Engineer: What surface does the binder cover on this target, the DUF2769 domain-containing protein from Methanovulcanius yangii?

Analyst: A helical stretch near the start of the sequence, and a neighbouring patch of loops and helix rich in charged residues. All structures and binding effects here are computational predictions, with no experimental measurements behind them.

Engineer: The target sequence is: MEKFLEMQKKMEEMSPEEKSEMIAKLRGMCICPQCASYTECMKEKDELIYCATGQSECLVRMKECICDECPVKPMMGLINTSYCMQGSEKELRGL

The starting binder, a nanobody, is: QVQLQESGGGLVQAGGSLRLSCAASERLSSFSRMGWFRQAPGREREFLAQINWSGTYLYYAESVKDRTTISRDNAKNTVYLEMNNLNADDTGIYFCAASEGFRLRRADRVDYWGQGTQVTVSS

Here is the predicted structure of the unmutated complex.
């Protein structure tokens, strides 16, 4: 089974507490605040982990994309980029 | 299964205040946004207020922002809505809402709804 799909199945089976802990872990690993595309609007709203959460609420103008450098990407089996502008991995796969 | 349970509705006199609570079955930080909507008879659900996962960003619908406060208590897994200076137009069913995404302001972006609690404002 492809790693992203395996991880999605695992998360569906998690208890509420386990899911909360996983989300907190992902937020701690997130490097989006270090990206040149991360704006003051995003910082003020405390937006993180667009790959799991979806498109930013802010107006996005891509200056660069550092998703390929993010430790979340190999951990969760992510294969897309520019999540802040495009949406989450799940949304981009049509799931 | 995520569950949201509202309480604190009922009959309120015009000019009075309401204080609603929404208890979540998960830690509040599991949701990117939590908030409140209401639905008057024969109308669509109307966004009122939202709060982000860290409690640092609050947003209110323009029509109610000068008399409304959203807040949270992480220890109790509870989000609150306080609204003052009520009038008959505030009568309706008030719903707690949560979303895994950032765009809670739209009803079609809500991932989890509470059952709703009736608020009736009498003159």
């Amino acid at each position: 089974m492809e790693k992203f799909l395996e991880m999605q199945k695992k998360m569906e089976e998690m208890s509420p507490e386990e899911k909360s802990e996983m989300i907190a872990k992902l937020r701690g690993m997130c490097i989006c605040p270090q990206c040149a595309s991360y704006t003051e609007c995003m910082k003020e709203k405390d937006e993180l982990i667009y790959c799991a959460t979806g498109q930013s609420e802010c107006l996005v103008r891509m200056k660069e994309c550092i998703c390929d450098e993010c430790p979340v990407k190999p951990m969760m089996g992510l294969i897309n980029t520019s999540y802040c502008m495009q949406g989450s991995e799940k949304e981009l796969r049509g799931l | 299964q995520v569950q949201l349970q509202e309480s604190g509705g009922g009959l309120v006199q015009a000019g009075g205040s309401l204080r609603l609570s929404c208890a979540a079955s998960e830690r509040l930080s599991s949701f990117s946004r939590m908030g409140w909507f209401r639905q008057a008879p024969g109308r669509e659900r109307e966004f009122l207020a939202q709060i982000n996962w860290s409690g640092t960003y609050l947003y209110y619908a323009e029509s109610v922002k000068d008399r409304t406060t959203i807040s949270r208590d992480n220890a109790k897994n509870t989000v609150y809505l306080e609204m003052n200076n009520l009038n008959a137009d505030d009568t309706g069913i008030y719903f707690c809402a949560a979303s895994e995404g950032f765009r809670l302001r739209r009803a079609d972006r809500v991932d989890y709804w509470g059952q709703g609690t009736q608020v009736t404002v009498s003159s």

Numbering runs sequentially along each chain, with no antibody scheme. How do they meet?

Analyst: The binder's CDR1 loop lies along the target's helix from Pro16 to Arg27. CDR2 meets target Lys45 and Asp46, and CDR3 covers target residues from Glu47 to Glu57. Each step is compared with the parent, the best design so far.

Engineer: How does Gly101Leu, in CDR3, fare against the parent?

Analyst: It is predicted to fare worse. The glycine only grazes target Thr53, and the leucine variant has no reliable pose. There may be little room here, or the loop may need glycine's flexibility.

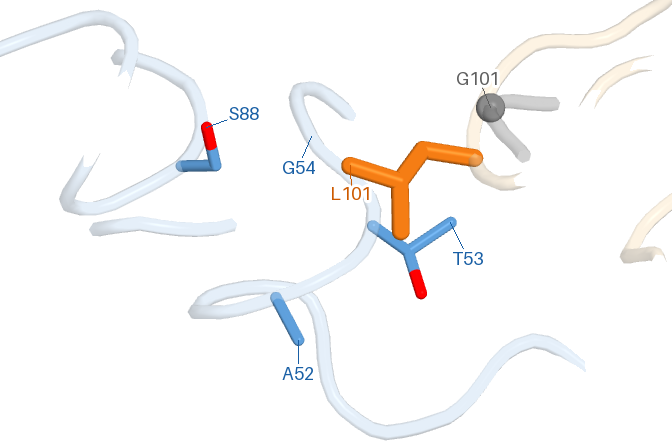
Gly101Leu laid onto the parent's pose near target Thr53 and Gly54, with the old side chain gray, the new one orange and target residues blue. In every panel, a dashed line is a polar contact in that particular model; some don't hold up in repeat predictions, and the text doesn't count them.

Engineer: What does Phe31Met, in CDR1, do to the bound state?

Analyst: The modelled bound state is destabilised. The phenylalanine hardly reaches target Arg27, yet with methionine the placement becomes uncertain. Perhaps the ring supports the binder's own loop.

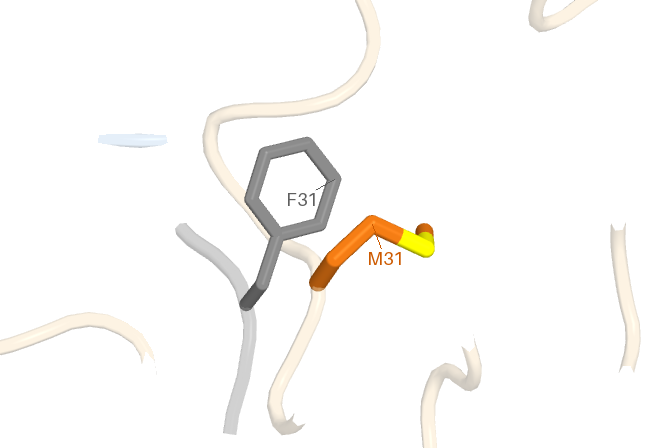
Phe31Met, with no target residue close enough to draw.

Engineer: What would you anticipate from Phe31Ile?

Analyst: A decline in predicted binding. Isoleucine keeps the position hydrophobic but gives no dependable pose either, which suggests that shape matters as well.

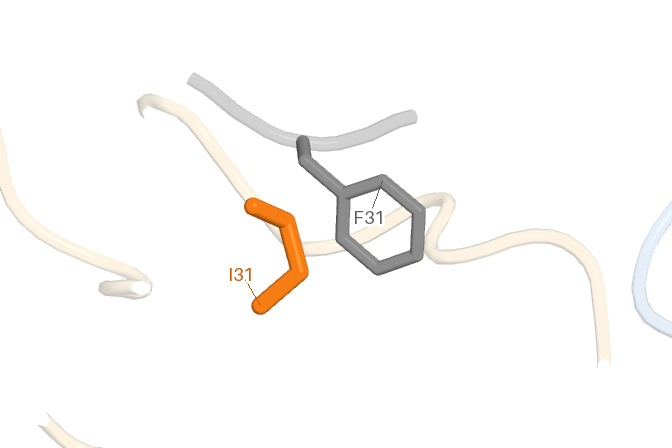
Phe31Ile, with no target residue near enough to show.

Engineer: How does Glu100Gln, in CDR3, compare?

Analyst: It is predicted to fare about equally, so the parent stays. The glutamate merely brushes target Thr53, and removing its charge brings no evident gain, though the variant's pose is too uncertain to interpret.

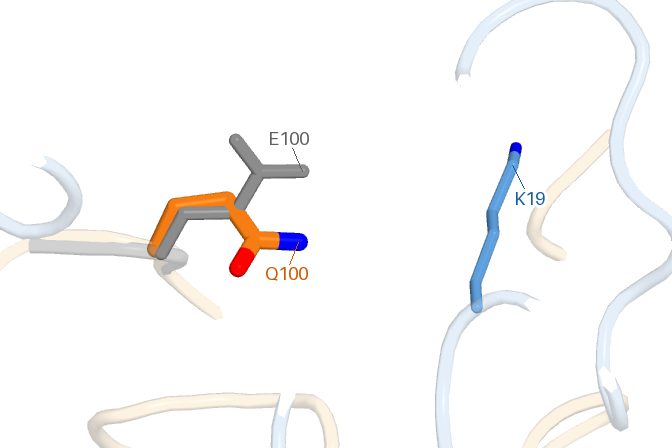
Glu100Gln beside target Lys19.

Engineer: How does Phe31Trp affect the complex?

Analyst: The computed complex is less stable, and its geometry is unresolved. A larger aromatic serves no better than the aliphatic replacements, so phenylalanine's particular size and shape seem to suit this position.

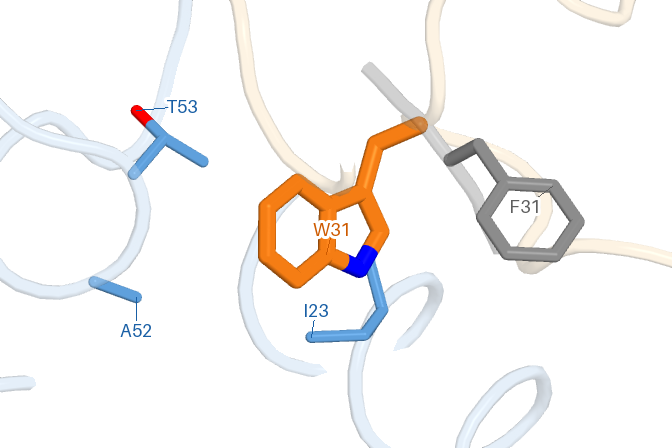
Phe31Trp with target Ile23, Ala52 and Thr53.

Engineer: What should I expect from Glu100Asp?

Analyst: An improvement in predicted binding, and this becomes the parent. Aspartate keeps the charge on a side chain one carbon shorter. Like glutamate, it only brushes target Thr53, so the contacts don't explain the gain.

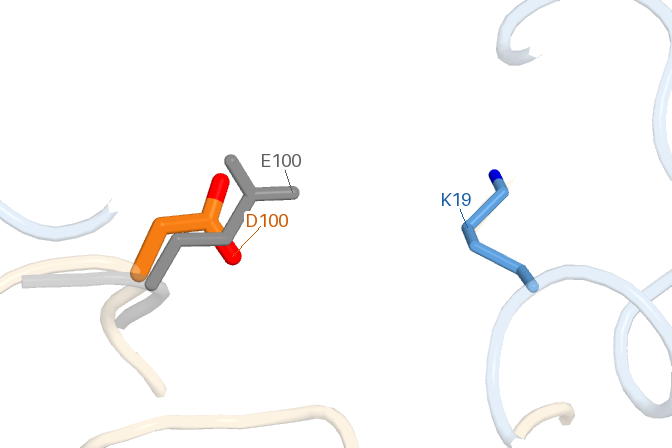
Glu100Asp beside target Lys19.

Engineer: How does Ser29Met in CDR1, together with Arg103Leu in CDR3, fare?

Analyst: Far worse, by prediction, with no trustworthy pose. In the parent, the backbone of Ser29 hydrogen-bonds to target Arg27, while Arg103 bonds to the backbone of target Ser56 and rests against target Glu57. Either mutation could be responsible.

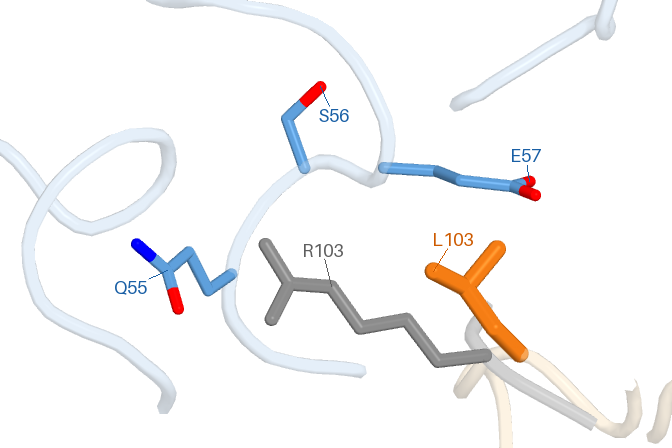
Arg103Leu, with the variant laid onto the parent's pose, near target Gln55, Ser56 and Glu57.

Engineer: What is the impact of Ser54Tyr, in CDR2, on the bound state?

Analyst: It is strongly destabilised in the model. Serine's hydroxyl is well suited to its hydrogen bond with target Asp46. Tyrosine carries its hydroxyl much farther out on a bulky ring, probably too far, and the binder finds no clear placement.

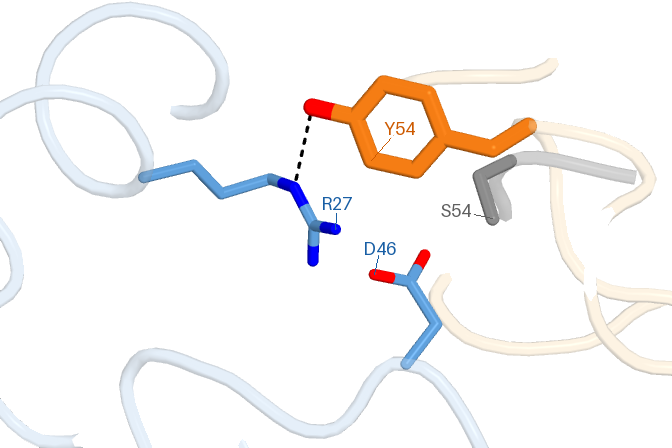
Ser54Tyr with target Arg27 and Asp46.

Engineer: What would you anticipate from Glu26Phe, in CDR1?

Analyst: A large decline in predicted binding. The glutamate lies against target Pro16 and forms a salt bridge with target Lys19. Phenylalanine cannot pair with that charge, which may be why its pose is unreliable.

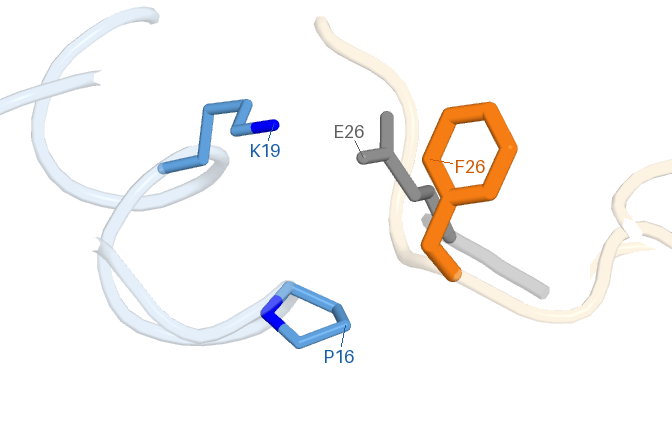
Glu26Phe laid onto the parent's pose beside target Pro16 and Lys19.

Engineer: How does Trp53Arg in CDR2, combined with Gly101His in CDR3, compare?

Analyst: It is predicted to fare much worse, and cannot be placed with confidence. The tryptophan lies against target Arg27 and Asp46 and hydrogen-bonds to the latter's backbone. Arginine would replace that broad ring with a positive charge near the target's own arginine. But histidine also adds bulk where leucine fared poorly, so the causes can't be separated.

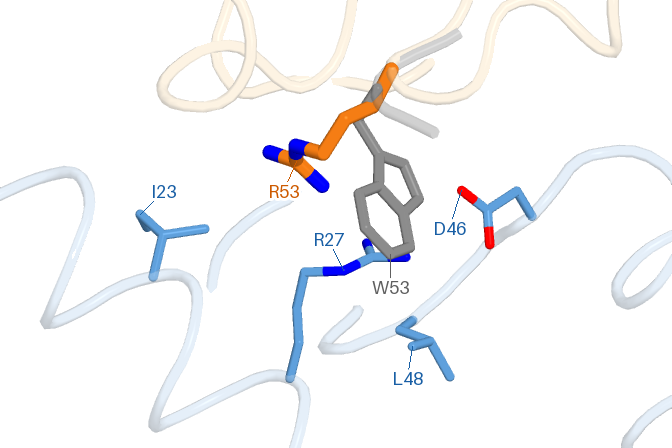
Trp53Arg among target Ile23, Arg27, Asp46 and Leu48.

Engineer: What does Tyr57Phe, in CDR2, do to the complex?

Analyst: It greatly destabilises the modelled complex and leaves the pose in doubt. The tyrosine rests on target Lys45. Only its hydroxyl is removed, so that group apparently matters, although this packing contact doesn't show why.

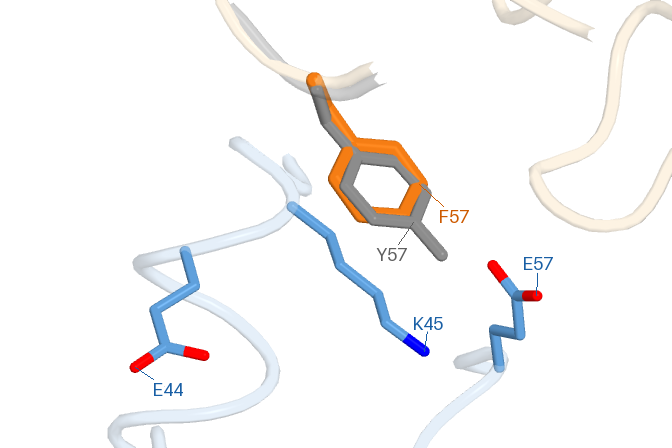
Tyr57Phe laid onto the parent's pose near target Glu44, Lys45 and Glu57.

Engineer: What should I expect from Ser54Val?

Analyst: A steep drop in predicted binding, without a credible pose. Valine is much smaller than tyrosine but cannot make serine's hydrogen bond to target Asp46. Together, the two results suggest a need for a short polar side chain.

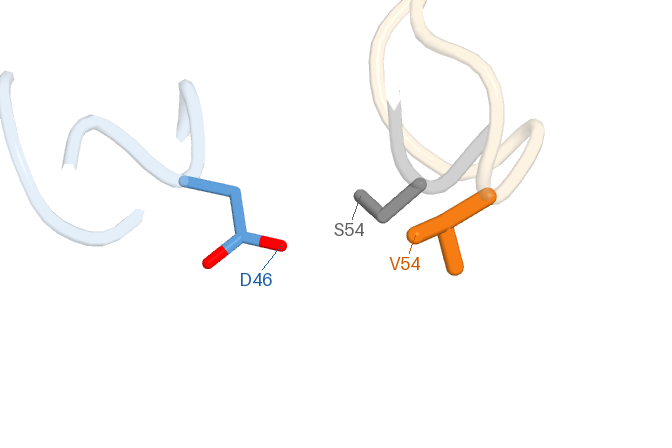
Ser54Val laid onto the parent's pose beside target Asp46.

Engineer: How does Ser30Thr in CDR1, together with Arg103Phe, fare?

Analyst: It is predicted to fare far better, and both mutations enter the parent. Ser30 scarcely reached target Ser20 and Ile23, whereas threonine, with its extra methyl, packs against target Lys19 and Ile23. Phe103 gives up arginine's hydrogen bond but lies across target Gln55, Ser56 and Glu57. Closer packing at both sites is a plausible reason, though neither mutation can claim the credit alone.

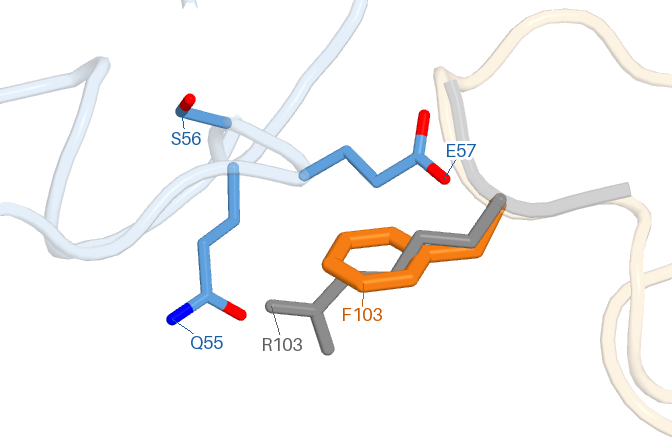
Arg103Phe against target Gln55, Ser56 and Glu57.

Engineer: How does Thr56Ser in CDR2, with the reversal Phe103Arg, affect the bound state?

Analyst: The computed bound state is destabilised. At binder position 56, either residue only grazes target Asp46. Arg103 recovers its bond to the backbone of target Ser56, and binder Ser29 gains one to target Ser20, but the ring's packing is lost. That hints that broad contact is worth more here, with the caveat that two positions change.

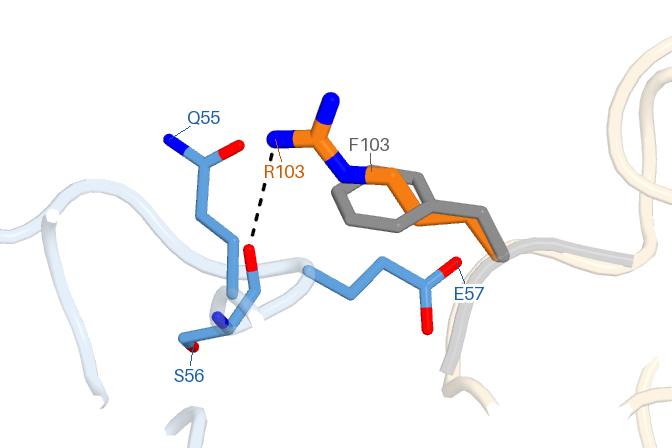
Phe103Arg near target Gln55, Ser56 and Glu57.

Engineer: What would you anticipate from Phe102Glu, in CDR3?

Analyst: A large decline in predicted binding, with no settled pose. The phenylalanine nestles against target Glu47, Tyr50, Thr53 and Gly54. Glutamate removes the ring and brings a negative charge toward target Glu47, and both are probably costly.

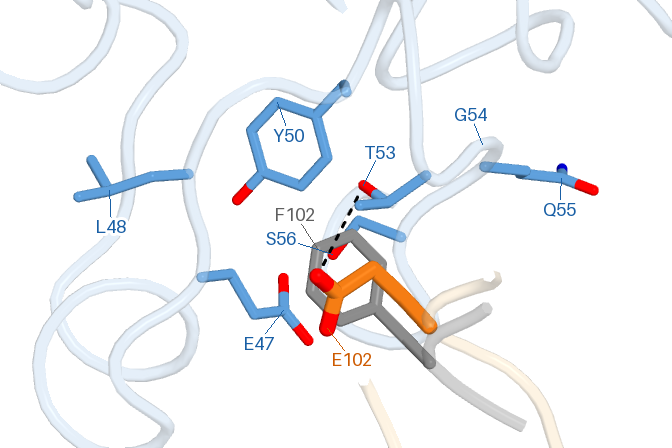
Phe102Glu among target Glu47, Tyr50, Thr53 and Gly54.

Engineer: How does Gln50Leu, in CDR2, compare with the parent?

Analyst: It is predicted to fare better and is carried forward. The glutamine hardly touches target Glu57, and leucine makes no consistent target contact. The interface doesn't explain this gain, which might come from packing within the binder.

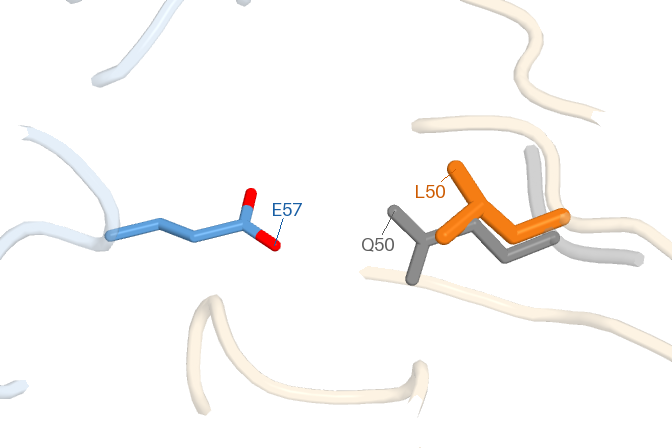
Gln50Leu near target Glu57.

Engineer: What does Tyr57Phe do to the complex in this new parent?

Analyst: It is again heavily destabilised in the model. Tyrosine still rests on target Lys45, and phenylalanine still gives no dependable pose. The preference for the hydroxyl holds in both backgrounds.

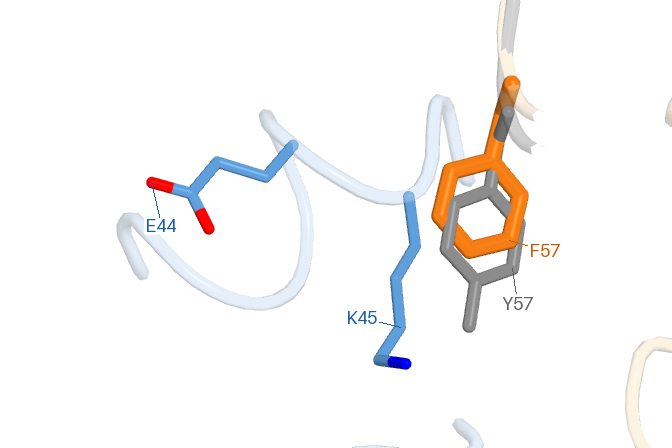
Tyr57Phe beside target Glu44 and Lys45.

Engineer: What should I expect from Thr30Ile with Trp53Ser?

Analyst: A sharp decline in predicted binding. Ile30 keeps contact with target Ile23 but loses target Lys19. Ser53 holds none of tryptophan's contacts with target Arg27, Asp46 and Leu48.

Other contacts shift too. Binder Arg27 moves from target Ser20 to Pro16, and binder Ser29 loses its bond to target Arg27. Binder Asn52 switches from the backbone of target Lys45 to Asp46, while binder Arg33 takes up that backbone. Losing the large ring could explain the rearrangement, but isoleucine may contribute.

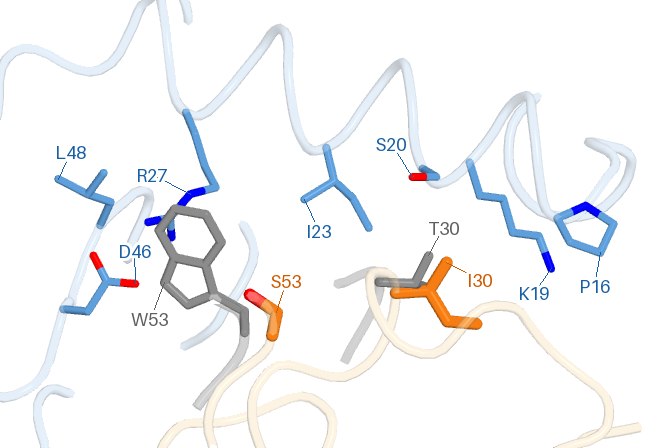
Thr30Ile and Trp53Ser with target Lys19, Ile23, Arg27, Asp46 and Leu48.

Engineer: How does Ser29Lys with Phe102Leu fare?

Analyst: It is predicted to fare far worse, and its placement is uncertain. Lysine would put a positive charge near target Arg27, which Ser29 bonds to through its backbone. Leucine offers less surface than phenylalanine to target Glu47, Tyr50, Thr53 and Gly54. Either or both could matter.

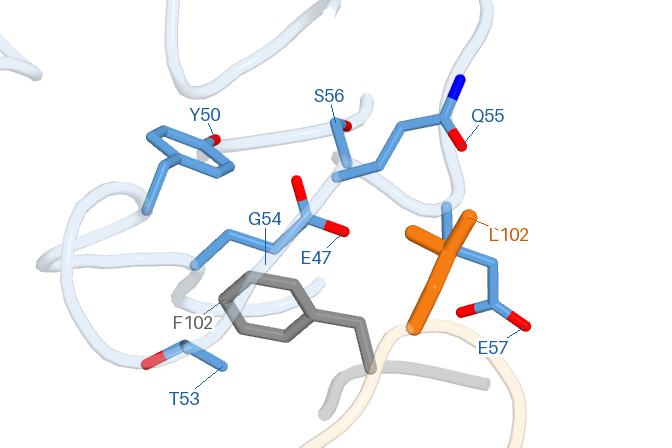
Phe102Leu, with the variant laid onto the parent's pose, near target Glu47, Tyr50, Thr53 and Gly54.

Engineer: Which design is best overall?

Analyst: The one carrying Ser30Thr, Gln50Leu, Glu100Asp and Arg103Phe. It is predicted to bind far better than the starting nanobody, with a confidently modelled interface.

Its sequence is: QVQLQESGGGLVQAGGSLRLSCAASERLSTFSRMGWFRQAPGREREFLALINWSGTYLYYAESVKDRTTISRDNAKNTVYLEMNNLNADDTGIYFCAASDGFFLRRADRVDYWGQGTQVTVSS

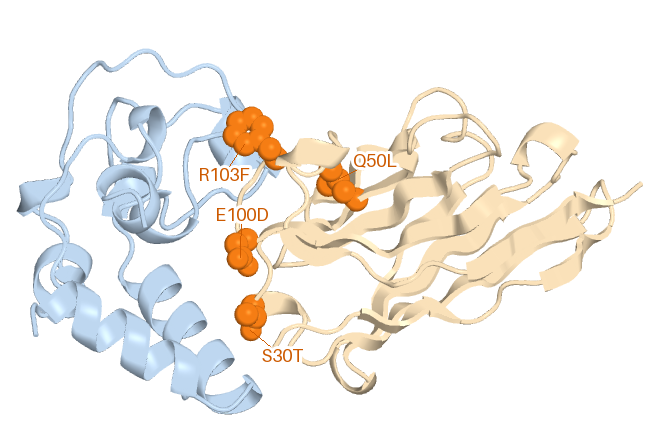
The whole final complex, with the target pale blue, the binder pale orange and side chains that differ from the start as orange spheres.

Engineer: So what does this target want from a binder?

Analyst: The predictions favor aromatic packing supported by short polar side chains. Binder Trp53 covers target Arg27, Asp46 and Leu48, and Tyr57 rests on target Lys45. Phe102 fits against target Glu47, Tyr50, Thr53 and Gly54, and Phe103 spans target Gln55 to Glu57. Binder Asn52 and Ser54 hydrogen-bond to the target's Lys45 backbone and Asp46, respectively.

Along the target's helix, they favor acidic Glu26 opposite target Lys19 and compact Thr30 against target Lys19 and Ile23. Binder Arg27 rests on target Ser20, and Ser29 bonds to target Arg27. The evidence for positions 29, 30, 53 and 103 comes only from paired mutations. Asp100 and Leu50 are also favored, and Phe31 is best kept, despite little or no target contact.

The predictions argue against bulk at binder position 101, a large or nonpolar residue at 54, a negative charge at 102, replacing the acid at 26 with a hydrophobic ring, and removing the hydroxyl of Tyr57.